An antibody Fv against the carrier domain of PksJ

The target was a carrier domain of the Bacillus subtilis polyketide synthase PksJ. All structures and binding outcomes described here were computed, not measured.

Target sequence: TSPKNIQDTVFTIWQEVLKTSDIEWDDGFFDVGGDSLLAVTVADRIKHELSCEFSVTDLFEYSTIKNISQYITEQR

Starting Fv: VH: QVQLVQSGAEVKKPGASVKVSCKASGYTFIYYFIHWVRQAPGQGLEWMGYISLAGGYTKYAQNFQDRVTMTRDTSISTAYMELSRLRSDDTAVYYCARLDLLTIETFKLYWGQGTTVTVSS VL: DIVMSQSPSSLSASVGDRVTITCKSSQSLFDSYLKINFLAWYQQKPGKSPKLLIYWASIRASGVPDRFSGSGSGTDFTLTISSLQPEDFATYYCQQLEDPWTFGQGTKLEIK

Predicted complex (target, then binder):
């Protein structure tokens, strides 16, 4: 899976879970309406849809679509 | 085993501000939110907002948006809630609550003992 | 904001009685991905902070006696106490856990 496909997948997950398309790739998850429940859903979807290791603590650590996508790319 | 200890009771005059602290004891862990909830005498529970301990991300209830400020000091595992321009109907017990939620199976919710704030003229 | 409506507002009962308290939300609390309802129940005694009884609508929190049970899904939820004990006389609140948190107005359970 290409880095662009990873970024697009993460973006789509955020859009669906946050119920908005008003998201930039360098926006922090918790700055654009993320909360603890939404974080559980987002982390689980990222883990399973991208077949990677990803948790709620990673969402706190990496925060943005850009940083999350880079983290996932570097795992591969 | 997590315990939340809040600062002591406050008596304030209308127009003043109050700052309540909430210190978490136990092992160092920062990936959680502190919610603030108040309860006026004889009334129900009213959510005021939250702050994440790790990143300091805040969200405030609309009716408190212009009067509340939430901060934290990660190094001492303490969250703060400051309410300004106090009025008599701000008299309440103010609670902090900590939600630890990493998976749906790891739901852990802790409440502080409450801080009574009395606003009287 | 999601409005939470509890009924009844107060209720008198005797030790040993079965009690039900209902809670309705203005929109569904069911998450189709996680397959859970974002609903909690609390017990609160005078001068004390709220105590979590039930989360995800039906799961008892640690240390909560099995006479407490939660049921329901979507917009309609019930807290049941199967056989009241003297220590159960308190005020009970439902709460939805989405953002922002909102609470029901409470149900005061009194000894008859």
């Amino acid at each position: 899976t290409s880095p662009k496909n990873i970024q697009d997948t993460v973006f789509t997950i955020w859009q669906e879970v946050l119920k908005t398309s008003d998201i930039e790739w360098d926006d922090g998850f918790f700055d654009v309406g993320g909360d603890s429940l939404l974080a559980v859903t987002v982390a689980d979807r990222i883990k399973h849809e991208l077949s990677c290791e990803f948790s709620v603590t990673d969402l706190f650590e990496y925060s943005t679509i850009k940083n999350i996508s880079q983290y996932i790319t570097e795992q591969r | 085993q997590v315990q939340l200890v809040q600062s002591g009771a406050e008596v304030k005059k209308p127009g003043a501000s109050v700052k309540v602290s909430c210190k978490a004891s136990g092992y160092t862990f920062i990936y959680y939110f502190i919610h603030w909830v108040r309860q006026a005498p004889g009334q129900g529970l009213e959510w005021m907002g939250y702050i994440s301990l790790a990143g300091g991300y805040t969200k405030y209830a609309q009716n408190f948006q212009d009067r509340v400020t939430m901060t934290r000091d990660t190094s001492i595992s303490t969250a703060y809630m400051e309410l300004s321009r106090l009025r008599s109907d701000d008299t309440a017990v103010y609670y902090c609550a900590r939600l630890d939620l990493l998976t749906i199976e790891t739901f852990k919710l802790y409440w502080g003992q409450g801080t009574t704030v009395t606003v009287s003229s | 904001d999601i409005v939470m409506s509890q009924s009844p507002s107060s209720l008198s009962a005797s030790v040993g009685d079965r009690v039900t308290i209902t809670c309705k939300s203005s929109q569904s609390l069911f998450d189709s991905y996680l397959k859970i309802n974002f609903l909690a129940w609390y017990q609160q005694k005078p001068g004390k902070s709220p105590k979590l009884l039930i989360y995800w609508a039906s799961i008892r929190a640690s240390g909560v006696p099995d006479r407490f049970s939660g049921s329901g899904s979507g917009t309609d939820f019930t807290l049941t106490i199967s056989s009241l004990q003297p220590e159960d006389f308190a005020t009970y609140y439902c709460q939805q856990l989405e953002d922002p948190w909102t609470f029901g107005q409470g149900t005061k359970l009194e000894i008859k």

Numbering is sequential along each chain and follows no antibody scheme. Binder residues are marked heavy or light, and all others belong to the target.

The starting design sat on a mostly helical surface. Heavy Tyr31 and heavy Phe33 both met target Phe60, the tyrosine also touching Thr57 and hydrogen-bonding to Glu61. Heavy Phe33 and heavy Tyr57 covered Phe30, while heavy Leu101 and heavy Leu102 spanned Leu37, Val40 and Val56. Light Tyr33 lay along Thr41, Asp44 and Arg45, with a hydrogen bond to Asp44. Light Asp99 sat near the similarly charged Asp35. This design was the first baseline.

Step 1. All told, the light L34F, E98K and P100G variant was predicted to bind more strongly, and it became the baseline. In CDR-L1, light Leu34 had reached only Val40, whereas the broader phenylalanine also covered Thr41 and Asp44. In CDR-L3, light Lys98 brushed Asp35 as well as Leu37, light Asp99 no longer crowded Asp35, and light position 100 stayed out of contact. Wider packing and reduced charge repulsion may both have helped.

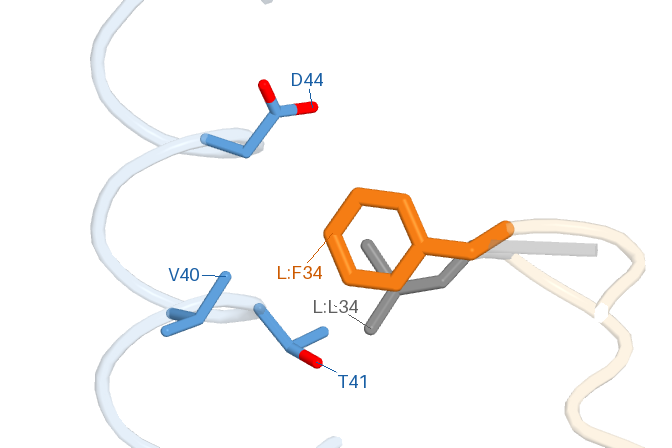
Light L34F beside target Val40, Thr41 and Asp44, with the old side chain gray, the new one orange and the target residues blue. Throughout, dashed lines are the polar contacts of just the one model drawn; the discussion ignores those that don't recur across predictions.

Step 2. Modelled binding of the heavy A54F, heavy I104V and light D99S variant roughly paralleled the baseline, which was kept. Heavy Phe54 in CDR-H2 met Phe60 as alanine had, but heavy Ser52 lost that contact. The shorter heavy Val104 in CDR-H3 only grazed Val40, and light position 99 remained clear of the target.

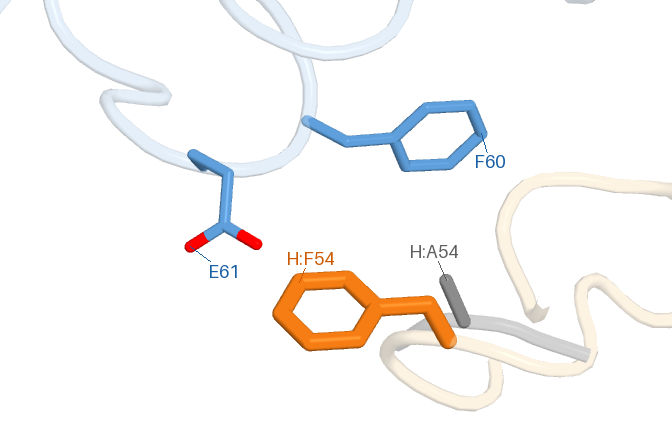
Heavy A54F with target Phe60 and Glu61.

Step 3. Following heavy S52F, light I36V and light F38Y, predicted affinity increased slightly, and all three were carried forward. Heavy Ser52 in CDR-H2 had touched only Phe60, while phenylalanine bridged Phe30 and Phe60, plausibly a better match for two aromatic rings. In CDR-L1, light Tyr38 preserved the Leu37 contact and light Val36 made none. The gain came despite the loss of heavy Tyr31's hydrogen bond to Glu61.

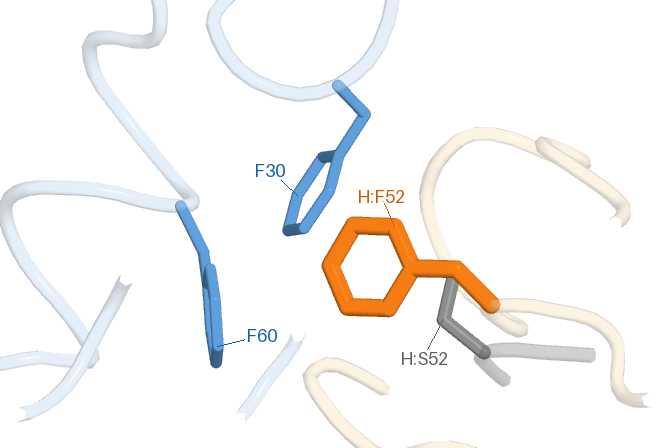
Heavy S52F with target Phe30 and Phe60.

Step 4. Overall, the heavy I34L, heavy A54Y and light I59T variant was expected to bind about as well as the baseline, and it was set aside. Heavy Tyr54 just reached Phe60 and Glu61, which alanine had not. The other substitutions, in CDR-H1 and CDR-L2, lay off the interface. Elsewhere, heavy Tyr31 lost its packing against Glu61, and heavy Leu101 left Leu37.

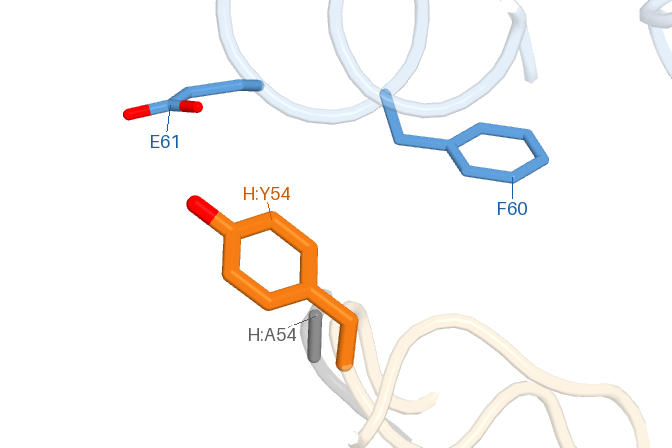
Heavy A54Y with target Phe60 and Glu61.

Step 5. Computed binding of the heavy A54Y, heavy G55K and light S32D variant approximately matched the baseline, which stood. The two longer CDR-H2 side chains gained only glancing contacts, the tyrosine with Phe60 and the lysine with Ser63, and light Asp32 in CDR-L1 made none. Hydrogen bonds to Glu61 and Asp31 appeared elsewhere, perhaps offset by heavy Phe33 leaving Phe60.

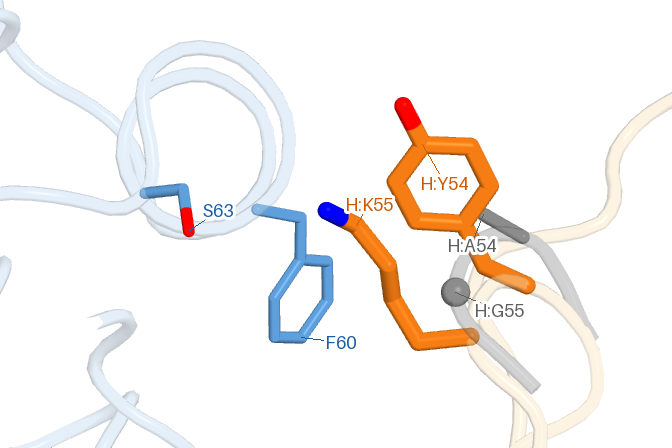
Heavy A54Y and G55K with target Phe60 and Ser63.

Step 6. After heavy G55K, light S32D and light I59T, predicted affinity was essentially maintained, and the baseline did not change. Heavy Lys55 again skimmed Ser63, and neither light-chain position engaged the target. As before, heavy Tyr57 gained a hydrogen bond to Asp31 while heavy Phe33 lost Phe60.

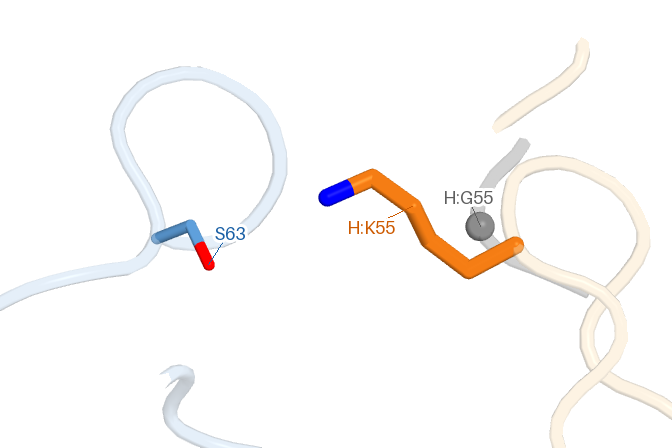
Heavy G55K with target Ser63.

Step 7. Taken together, heavy Y31F, heavy F52W and light F34L gave far weaker predicted binding and were dropped. Lacking the hydroxyl, heavy Phe31 in CDR-H1 kept Thr57 and Phe60 but lost Glu61. Light Leu34 gave up Val40, and neighboring light Tyr33 lost Thr41. Heavy Trp52 still met both target phenylalanines, though a cost from its bulk could not be excluded.

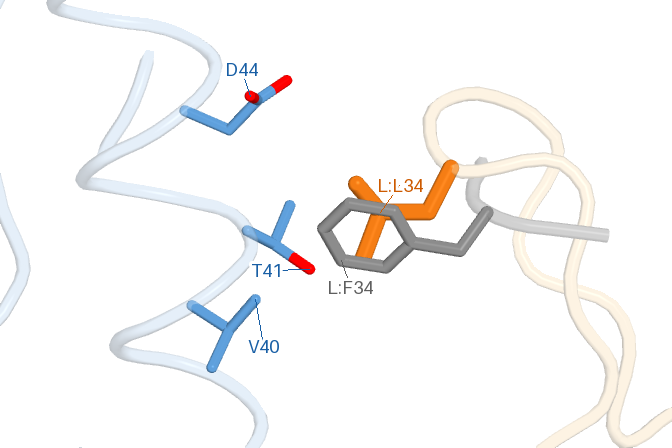
Light F34L with target Val40, Thr41 and Asp44.

Step 8. The heavy L53H, A54Y and G55K variant slightly outperformed the baseline in modelled binding and replaced it. None of these CDR-H2 positions had been in steady contact. Now heavy Tyr54 hydrogen-bonded to Glu61, as did heavy Tyr31, while heavy Lys55 grazed Phe60 and heavy Phe29 met Thr57. Hydroxyl donors suit a carboxylate, yet the same tyrosine and lysine had brought no gain in step 5. Heavy His53, itself out of contact, may have helped position the loop.

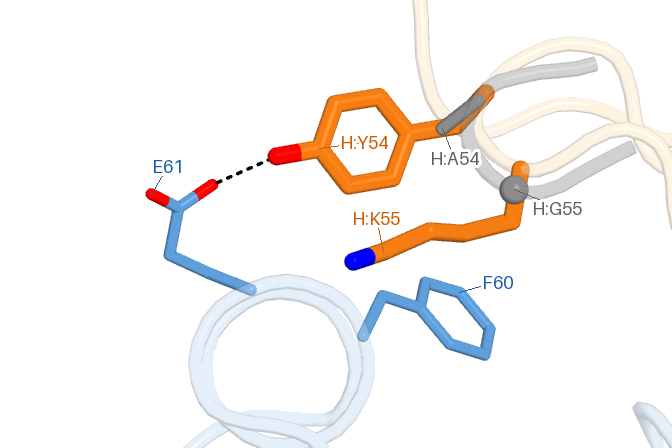
Heavy A54Y and G55K with target Phe60 and Glu61.

Step 9. With heavy F33V, heavy L101I and light F34S, computed affinity decreased sharply, and the baseline was retained. Heavy Val33 in CDR-H1 kept Ser36 but lost Phe30 and Phe60. Heavy Ile101 in CDR-H3 traded Leu37 for Ser36 and Val56, and light Ser34 merely brushed Thr41. The pose shifted, suggesting that the smaller side chains could not hold it as the two rings had.

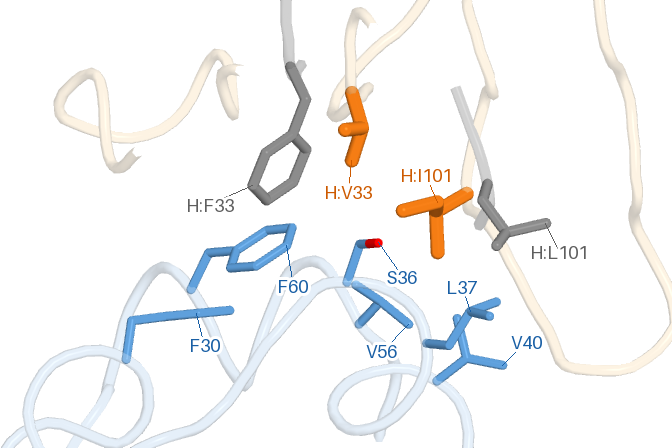
Heavy L101I and F33V with target Phe30, Ser36, Leu37, Val40, Val56 and Phe60.

Step 10. All told, the heavy Y50R, heavy F52M and light F34N variant was predicted to bind far more weakly, and it was discarded. Heavy Arg50 in CDR-H2 exchanged a faint Asp35 contact for a hydrogen bond to the Gly34 backbone, and heavy Met52 kept Phe30 and Phe60. Light Asn34 hydrogen-bonded to Thr41 but left Val40 and Asp44. The new polar bonds apparently did not make up for the aromatic surface removed.

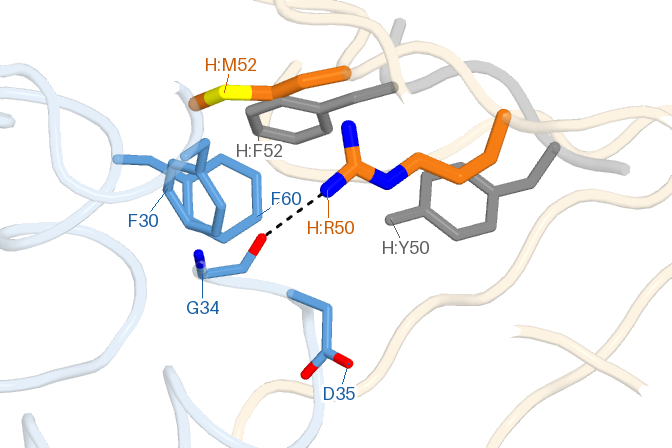
Heavy F52M and Y50R with target Phe30, Gly34, Asp35 and Phe60.

Step 11. Modelled binding of the heavy T58K, heavy I104V and light F34L variant fell far short of the baseline, which was kept. Light Leu34 retreated to Val40 alone, and heavy Phe52 lost Phe30. Heavy Lys58 in CDR-H2 made no steady contact, while heavy Val104 grazed Val40 as isoleucine had. Removal of the light-chain ring was the likeliest cause, although it was not tested alone.

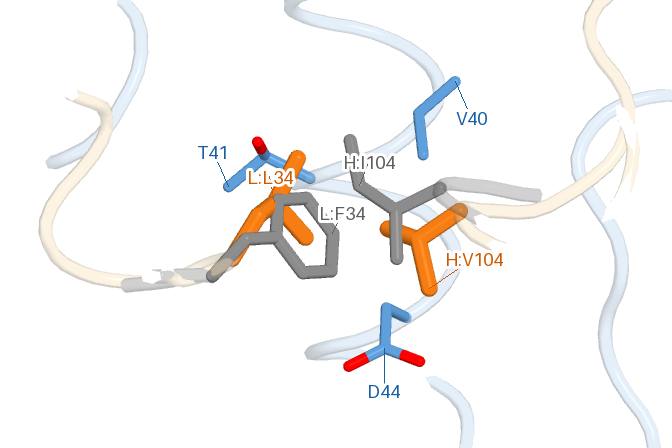
Light F34L and heavy I104V with target Val40, Thr41 and Asp44.

Step 12. Following heavy Y31A, heavy I104Y and light W56L, expected affinity dropped steeply, and none was adopted. Heavy Ala31 lost Phe60 and the Glu61 hydrogen bond, scarcely reaching Thr57. Heavy Tyr104 brushed Thr41 and Asp44 instead of Val40, and light Leu56 in CDR-L2 lost a marginal Leu37 contact. The binder shifted, taking heavy Phe33 and heavy Phe52 off Phe30.

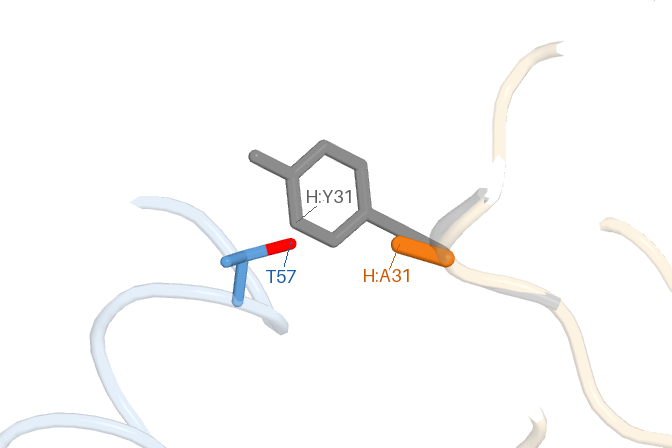
Heavy Y31A with target Thr57, the old binder superimposed on the new pose.

Step 13. Overall, the heavy F52N, light I59T and light K98A variant was computed to bind more weakly, so the baseline stood. The small, polar heavy Asn52 held Phe60 but not Phe30. Light Ala98 had the same faint contacts as lysine, and light Thr59 had none. The broken aromatic bridge was a plausible cause, though removing a positive charge near Asp35 may have contributed.

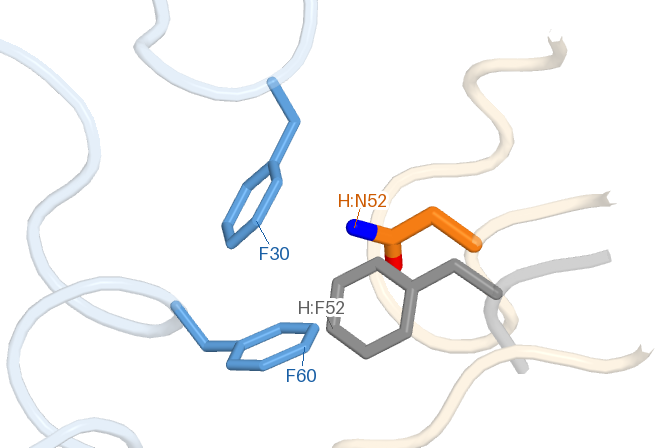
Heavy F52N with target Phe30 and Phe60.

Step 14. The heavy Y31Q, light Y33K and light K98N variant greatly underperformed the baseline in predicted binding and was dropped. It could not be placed reliably on the target, so no new contacts could explain the result. The two replaced tyrosines, in CDR-H1 and CDR-L1, had each combined packing with a hydrogen bond, to Glu61 and Asp44 respectively.

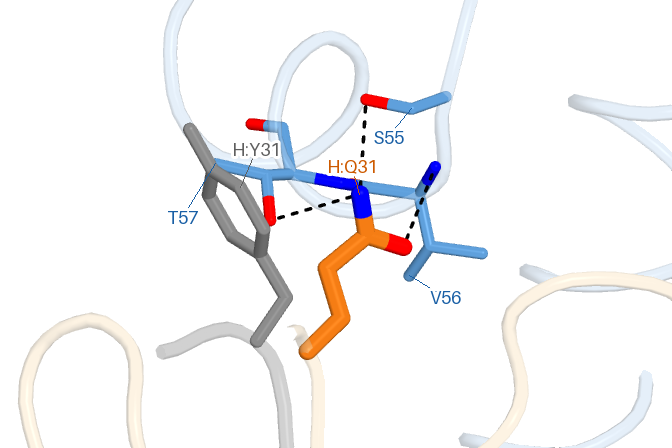
Heavy Y31Q with target Ser55, Val56 and Thr57, the old binder superimposed on the new pose.

Step 15. After heavy Y31V, F52I and I104Y, modelled affinity decreased greatly, and the baseline remained. Heavy Val31 kept Phe60 but lost Thr57 and Glu61. Heavy Ile52 still met both target rings, although heavy Phe33 left Phe30, and heavy Tyr104 only skimmed Val40, like its predecessor. Short branched side chains seemed poor replacements for the rings.

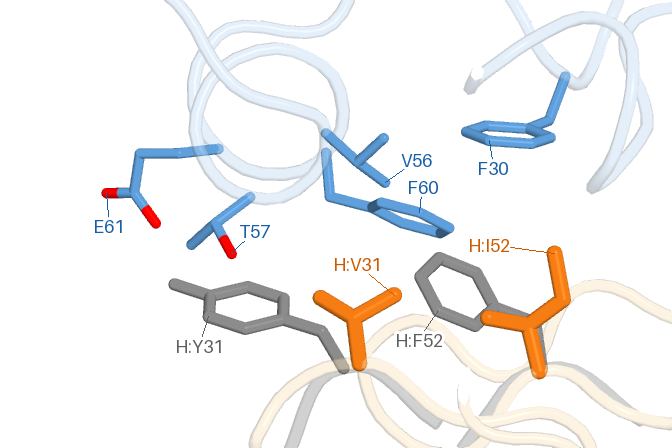
Heavy Y31V and F52I with target Phe30, Val56, Thr57, Phe60 and Glu61.

The best design was that of step 8, which had a confidently modelled interface and was predicted to bind far better than the start. It carried heavy S52F, L53H, A54Y and G55K, with light L34F, I36V, F38Y, E98K and P100G.

Final Fv: VH: QVQLVQSGAEVKKPGASVKVSCKASGYTFIYYFIHWVRQAPGQGLEWMGYIFHYKGYTKYAQNFQDRVTMTRDTSISTAYMELSRLRSDDTAVYYCARLDLLTIETFKLYWGQGTTVTVSS VL: DIVMSQSPSSLSASVGDRVTITCKSSQSLFDSYFKVNYLAWYQQKPGKSPKLLIYWASIRASGVPDRFSGSGSGTDFTLTISSLQPEDFATYYCQQLKDGWTFGQGTKLEIK

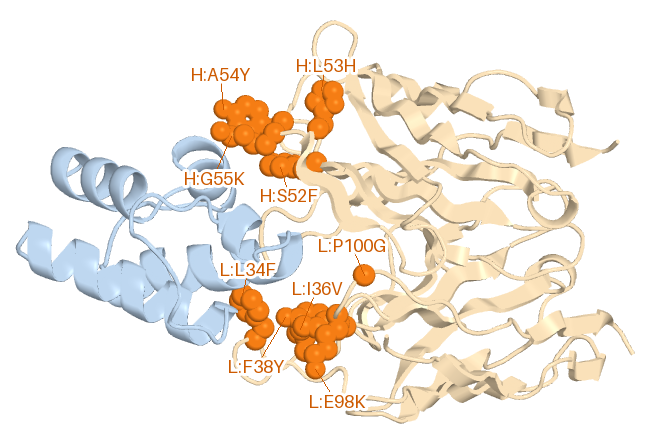
The whole final complex, with the target pale blue, the binder pale orange and side chains that differ from the start as orange spheres.

Because substitutions always came in groups, the preferences of single positions are inferences. The predictions favored aromatic coverage of two target patches. At the first, phenylalanines at heavy 33 and 52 bridged Phe30 and Phe60, flanked by heavy Tyr57, while tyrosine at heavy 31 combined packing with a hydrogen bond to Glu61, assisted by heavy Tyr54. At the second, light Phe34 covered Val40, Thr41 and Asp44 beside the hydrogen-bonding light Tyr33, with heavy Leu101 and light Tyr38 against Leu37. The predictions disfavored variants that exchanged the rings at heavy 31, 33 and 52 or light 33 and 34 for aliphatic or polar side chains, even when new hydrogen bonds formed, and they showed little return from glancing contacts at the rim.